Researcher: The target is an HTH domain-containing protein from an Altiarchaeales archaeon, possibly just one domain of it.

Target sequence: MKSELSPIDNAIVKTIKDARRPISTYKLAKETKLSWSTVNSHCYKLKSFGILDMMSKRTPFGQKKMLWSVVKRR

Starting minibinder, 80 residues: NENYEGETPEERRKRKRIAPLLKRIQQLIKERPEFSSDSELMEAYEQALDADPKDLDKILRLIRKIFRLMVKVEARAAAQ

Backbone model:
Amino acid sequence: MKSELSPIDNAIVKTIKDARRPISTYKLAKETKLSWSTVNSHCYKLKSFGILDMMSKRTPFGQKKMLWSVVKRR
Amino acid sequence: NENYEGETPEERRKRKRIAPLLKRIQQLIKERPEFSSDSELMEAYEQALDADPKDLDKILRLIRKIFRLMVKVEARAAAQ
């Protein structure tokens, strides 16, 4: 696991851990006070490093809502 | 699963329109990179997905905002 995360990466990971469930890019952006696009870019980077997983839930209107969680493999 | 009890005929019409509008928005975002790369548009879209599904007026307001943002993005691209 990489130990040299940026401050933005650390804030994102902490926010997801504090939520204790998968959360959307929108909610991450709201909680970290960063733009949606900034959070989205960092989440995909963290996914490529194996730190985050992306998963989905279905909304009552039939849409797949994409969510981020922290990988729990250690 | 709650039926929307006390729902007016107008509220039922709103609910039945929301699903296909969100499906169309999702398809447009998937097909057009200028939409999926727009931060304000994607924020509004995910806000609509996160909203209370019983708050039909909020969801419809967000849908209208998303379409307005799509027009703005297209107008900006056409001006270049």

Where is the site?

Modeller: It spans the target's helical residues Thr25, Tyr26, Trp36 and Ser37, nearby Ser24, and a strand-and-loop stretch from Thr59 to Lys65. Binder helix 3 lies across both regions, while helix 1 meets target Phe61 and Gln63. All structures and binding changes here are computed, not measured in the lab.

Researcher: Starting from that binder, what does p.Ala19Asn + p.Glu46Pro do?

Modeller: Predicted affinity falls sharply, and no reliable pose emerges. Originally, binder Ala19 in helix 1 rests against target Phe61, while Glu46 in helix 3 hydrogen-bonds to target Trp36 and the backbone of Thr25 and Tyr26. Proline cannot make those bonds and may distort the helix, though Asn19 could contribute too.

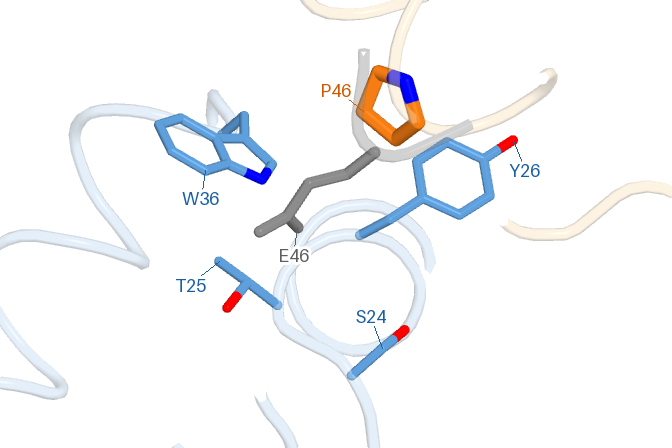
Close-up of p.Glu46Pro with target Ser24, Thr25, Tyr26 and Trp36, showing the old side chain in gray, the new in orange and target residues in blue. The close-ups each come from a single predicted structure, whose polar contacts are dashed; the discussion ignores those that don't recur across predictions.

Researcher: And p.Ser39Thr, in helix 3?

Modeller: It is expected to hurt greatly. Binder Ser39 hydrogen-bonds to the backbone of target Trp36 and Ser37, whereas threonine only grazes them. Binder Glu46 also loses its bond to target Thr25. The extra methyl group probably keeps the hydroxyl from seating properly.

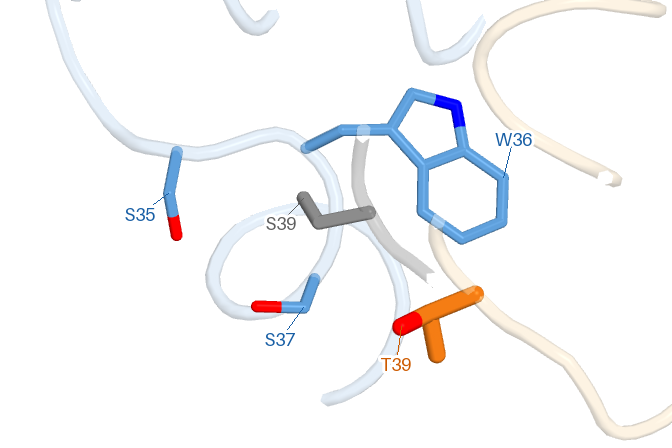
Position 39 with p.Ser39Thr, beside target Ser35, Trp36 and Ser37.

Researcher: What about p.Gln26Met + p.Tyr45Ile?

Modeller: Predicted affinity is about the same. In binder helix 1, Met26 settles against target Gln63, which glutamine only brushed; in helix 3, Ile45 gives up tyrosine's faint touch there. Binder Gln47 gains a hydrogen bond to target Tyr26 and Ser39 loses one to Ser37, so gains and losses may cancel.

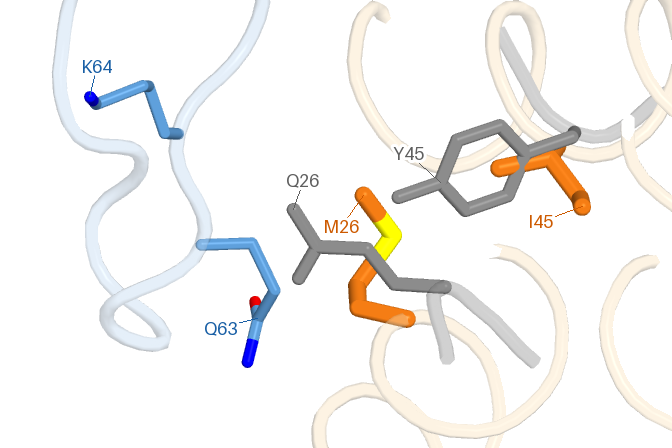
The replacements p.Gln26Met + p.Tyr45Ile near target Gln63 and Lys64.

Researcher: How does p.Met42Arg + p.Leu56Phe fare?

Modeller: It leaves predicted affinity essentially unchanged. Binder Arg42 in helix 3 lies against target Trp36 as methionine did, plausibly using its long aliphatic stem. Leu56 in helix 4 only skimmed target Phe61, and phenylalanine finds no lasting contact.

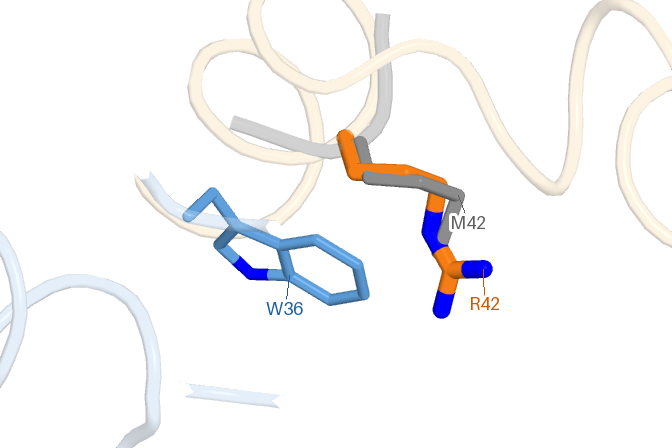
A view of p.Met42Arg with target Trp36.

Researcher: And p.Ala19Met + p.Leu49Glu?

Modeller: The pair is expected to reduce affinity greatly, with no dependable pose. Binder Leu49 in helix 3 normally nestles among target Thr59, Gln63 and Lys65. Burying a charge there could be costly, but Met19's effect beside target Phe61 cannot be separated out.

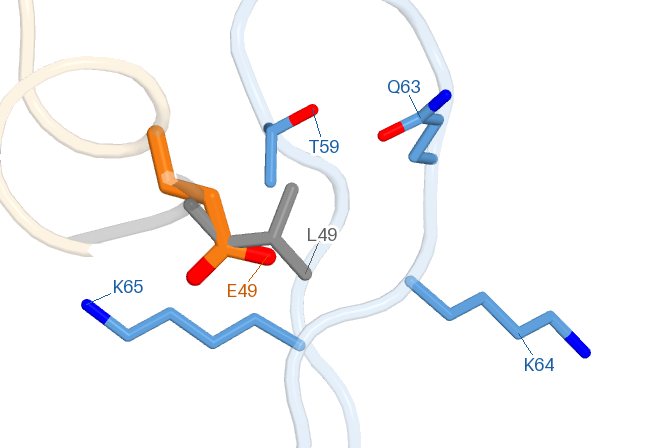
Close-up of p.Leu49Glu with target Thr59, Gln63, Lys64 and Lys65.

Researcher: What happens with p.Ala19Leu + p.Glu46Trp?

Modeller: Predicted affinity drops steeply. Binder Leu19 still meets target Phe61. Trp46 lies against target Tyr26 and Trp36 but lacks glutamate's hydrogen bonds, and binder Met42 and Glu43 lose contact with Trp36. Aromatic bulk seems a poor substitute for a carboxylate that accepts bonds from the backbone.

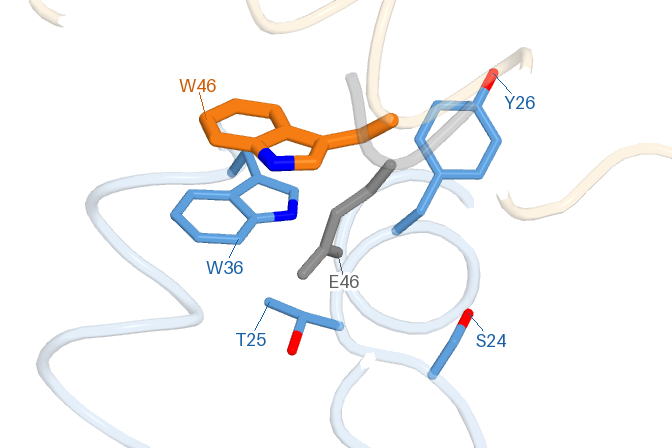
The replacement p.Glu46Trp beside target Ser24, Thr25, Tyr26 and Trp36.

Researcher: And p.Arg15Leu, in helix 1?

Modeller: It is expected to reduce affinity. Both side chains touch target Phe61, although binder Asp50 loses its contact with target Tyr26. Arginine may offer the aromatic ring a cation–π interaction, but the contacts do not settle the cause.

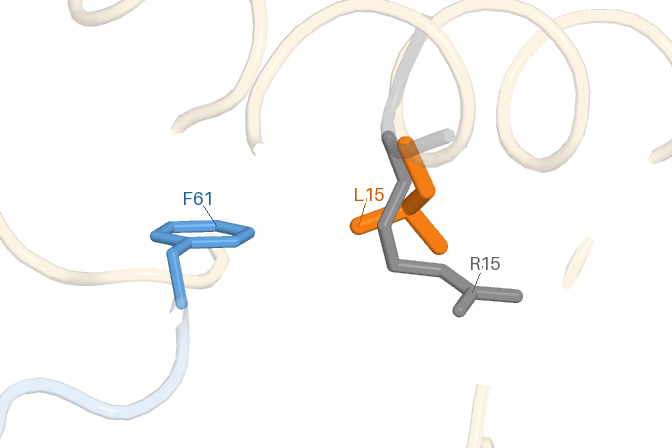
Position 15 with p.Arg15Leu, next to target Phe61.

Researcher: What about p.Ala19Phe + p.Lys23Tyr?

Modeller: A large fall in affinity is predicted. In binder helix 1, Phe19 keeps the contact with target Phe61, and Tyr23 stays as marginal to Gln63 as lysine was. Binder Glu46 loses its bond to target Thr25, although Gln47 gains one to Tyr26. The added rings may shift the binder, but neither can be singled out.

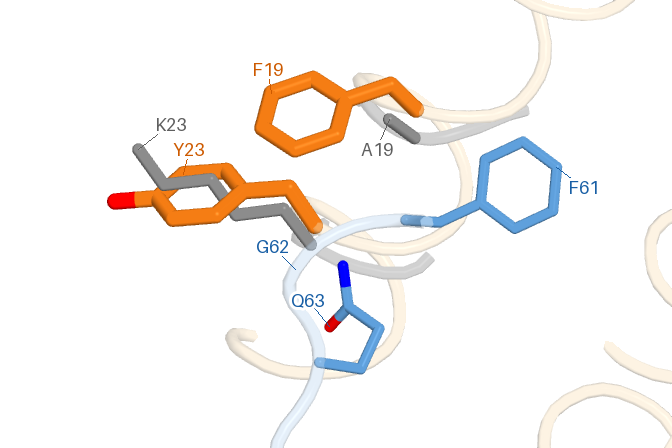
The replacements p.Ala19Phe + p.Lys23Tyr with target Phe61, Gly62 and Gln63.

Researcher: How about p.Glu46Leu + p.Leu49Trp?

Modeller: This design is expected to hurt badly. Binder Leu46 touches target Tyr26 and Trp36 without hydrogen bonds, while Trp49 keeps Gln63 but loses Thr59 and Lys65. New contacts, including a salt bridge from binder Asp50 to target Lys27, apparently cannot compensate. The starting binder remains the working design.

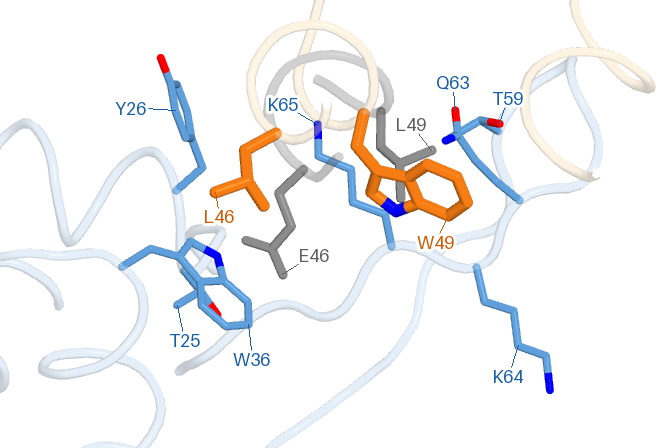
A view of p.Glu46Leu + p.Leu49Trp with target Thr25, Tyr26, Trp36, Thr59, Gln63, Lys64 and Lys65.

Researcher: And p.Glu43Ala, in helix 3?

Modeller: Predicted affinity rises, and this becomes the working design. Binder Glu43 lay against target Tyr26 and Trp36; alanine keeps only Trp36. Lost contact does not itself explain a gain, but alanine favors helices and may spare the cost of holding an unpaired charge against aromatic rings.

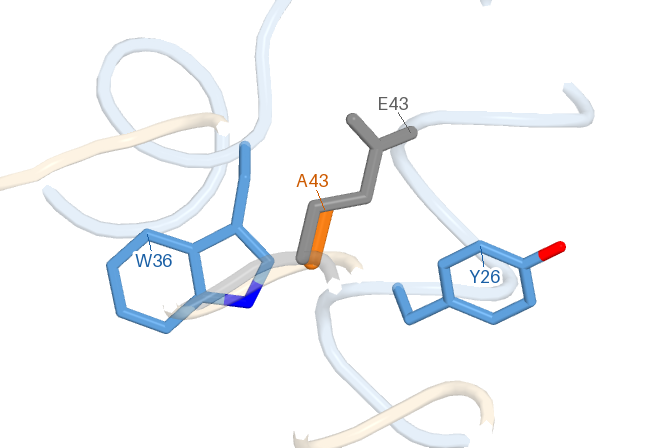
Close-up of p.Glu43Ala with target Tyr26 and Trp36.

Researcher: With Ala43 in place, what does p.Ala19Arg + p.Glu74Lys do?

Modeller: Little change in affinity is expected. Binder Arg19 keeps alanine's contact with target Phe61 and adds hydrogen bonds to the backbone of Pro60 and Phe61. Position 74, in binder helix 4, has no steady contact either way. Neither replacement is kept.

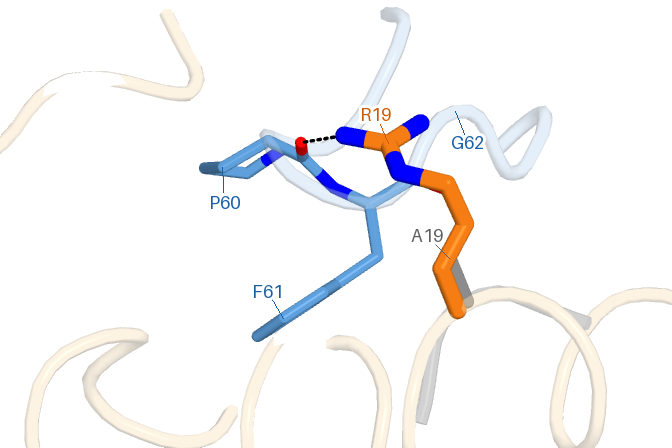
The replacement p.Ala19Arg beside target Pro60, Phe61 and Gly62.

Researcher: And p.Ile18Val, in helix 1?

Modeller: Predicted affinity holds level, so isoleucine stays. The smaller valine still reaches target Phe61, and binder Pro53 now touches that ring too. Either branched hydrophobic side chain seems adequate.

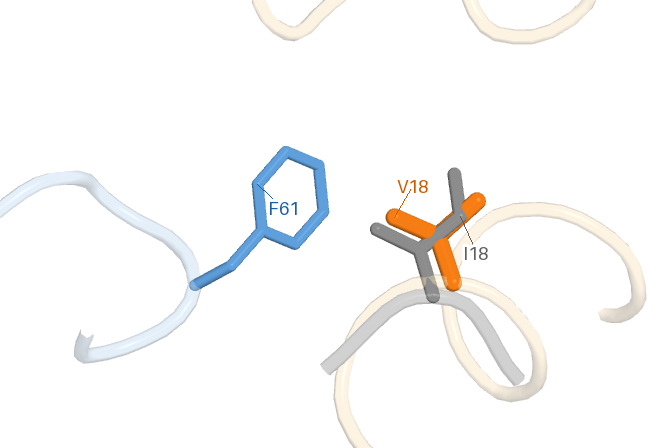
Position 18 with p.Ile18Val, next to target Phe61.

Researcher: What about p.Asp50Ser, in helix 3?

Modeller: It is expected to reduce affinity substantially. Binder Asp50 hydrogen-bonds to target Ser24 and forms a salt bridge with Lys65. Serine manages only a hydrogen bond to Lys65, suggesting that the carboxylate's charge and reach link these parts of the site.

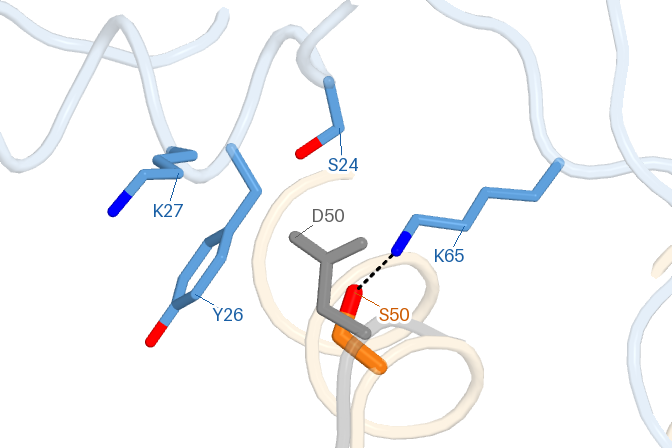
A view of p.Asp50Ser with target Ser24, Tyr26, Lys27 and Lys65.

Researcher: And p.Ala19Arg alone?

Modeller: Predicted affinity hardly moves. Arginine again touches target Phe61 and bonds to the backbone of Pro60 and Phe61. Those bonds may merely repay the cost of desolvating and ordering a flexible side chain.

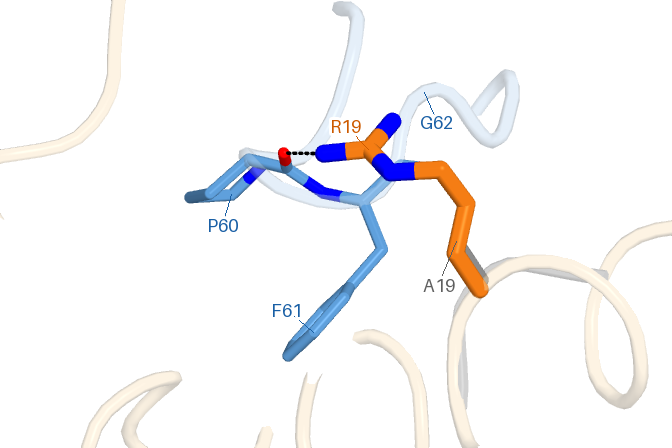
Close-up of p.Ala19Arg with target Pro60, Phe61 and Gly62.

Researcher: How does p.Lys23Gly + p.Gln26Glu fare?

Modeller: It is expected to enhance affinity, and joins Ala43 in the working design. Binder Gln26 only brushed target Gln63 and Lys64; glutamate lies against Gln63 and hydrogen-bonds to the Lys64 backbone. Gly23, like lysine, hardly contacts Gln63, while binder Pro53 gains contact with target Phe61. A more negative helix 1 may suit this lysine-rich strand, but the credit belongs to the pair.

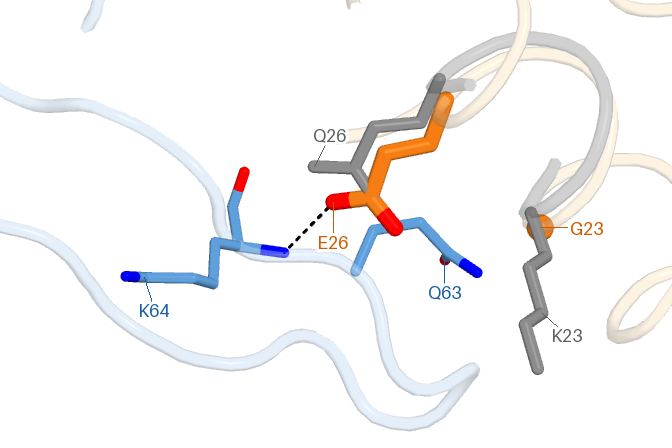
The replacements p.Lys23Gly + p.Gln26Glu near target Gln63 and Lys64.

Researcher: On that background, what about p.Arg17Glu + p.Ala19Arg?

Modeller: No clear change in affinity is predicted. Position 17 in binder helix 1 has no steady target contact with either charge. Arg19 adds its bonds to the backbone of target Pro60 and Phe61, but binder Pro53 loses contact with Phe61.

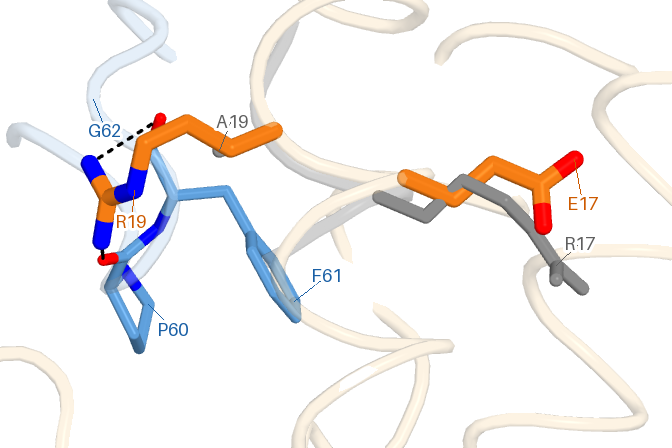
A view of p.Arg17Glu + p.Ala19Arg with target Pro60, Phe61 and Gly62.

Researcher: And p.Ala19Arg alone on this working design?

Modeller: Predicted affinity stays much the same. Arginine touches target Phe61 and bonds to the Pro60 backbone, while binder Pro53 again loses Phe61, possibly an even trade. Alanine stays.

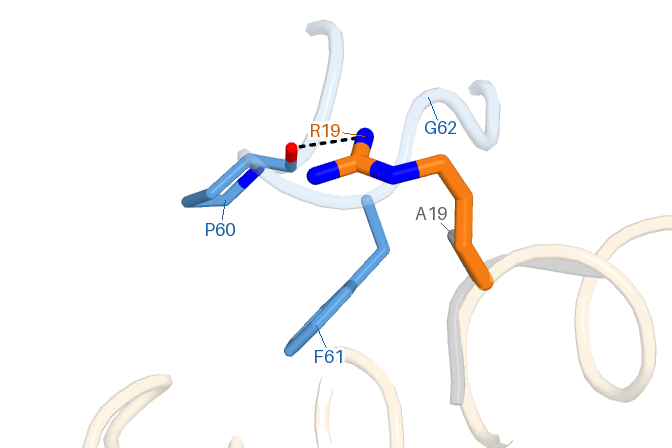
Position 19 with p.Ala19Arg, beside target Pro60, Phe61 and Gly62.

Researcher: Which design is best overall?

Modeller: The one carrying p.Lys23Gly + p.Gln26Glu + p.Glu43Ala, with predicted affinity far above the starting binder's.

Final sequence: NENYEGETPEERRKRKRIAPLLGRIEQLIKERPEFSSDSELMAAYEQALDADPKDLDKILRLIRKIFRLMVKVEARAAAQ

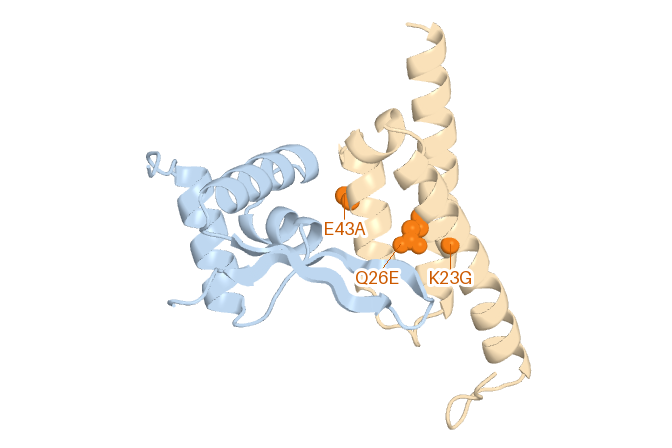
The whole final complex, with the target pale blue, the binder pale orange and side chains that differ from the start as orange spheres.

Researcher: What does this target want from a binder?

Modeller: The predictions favor precise polar contacts from binder helix 3: a small hydroxyl at Ser39 for the backbone of target Trp36 and Ser37, and a carboxylate at Asp50 for target Ser24 and Lys65. They also favor keeping binder Glu46 for the Thr25 and Tyr26 backbone, and Leu49 for the patch around Thr59, though these were only changed in pairs. Beside target Trp36, binder position 43 prefers alanine to glutamate, and 42 appears to accept methionine or arginine.

Target Phe61 is surrounded by binder Arg15, Ile18, Ala19, Leu22, Pro53 and Ile59, a mostly hydrophobic cradle that tolerates valine at 18 and arginine at 19. Binder Glu26, together with Gly23, is favored near target Gln63 and Lys64.

The predictions argue against threonine at binder position 39, serine at 50 and leucine at 15. Less certainly, they discourage trading Glu46's hydrogen bonds for hydrophobic contact, or putting charge or extra bulk at 49.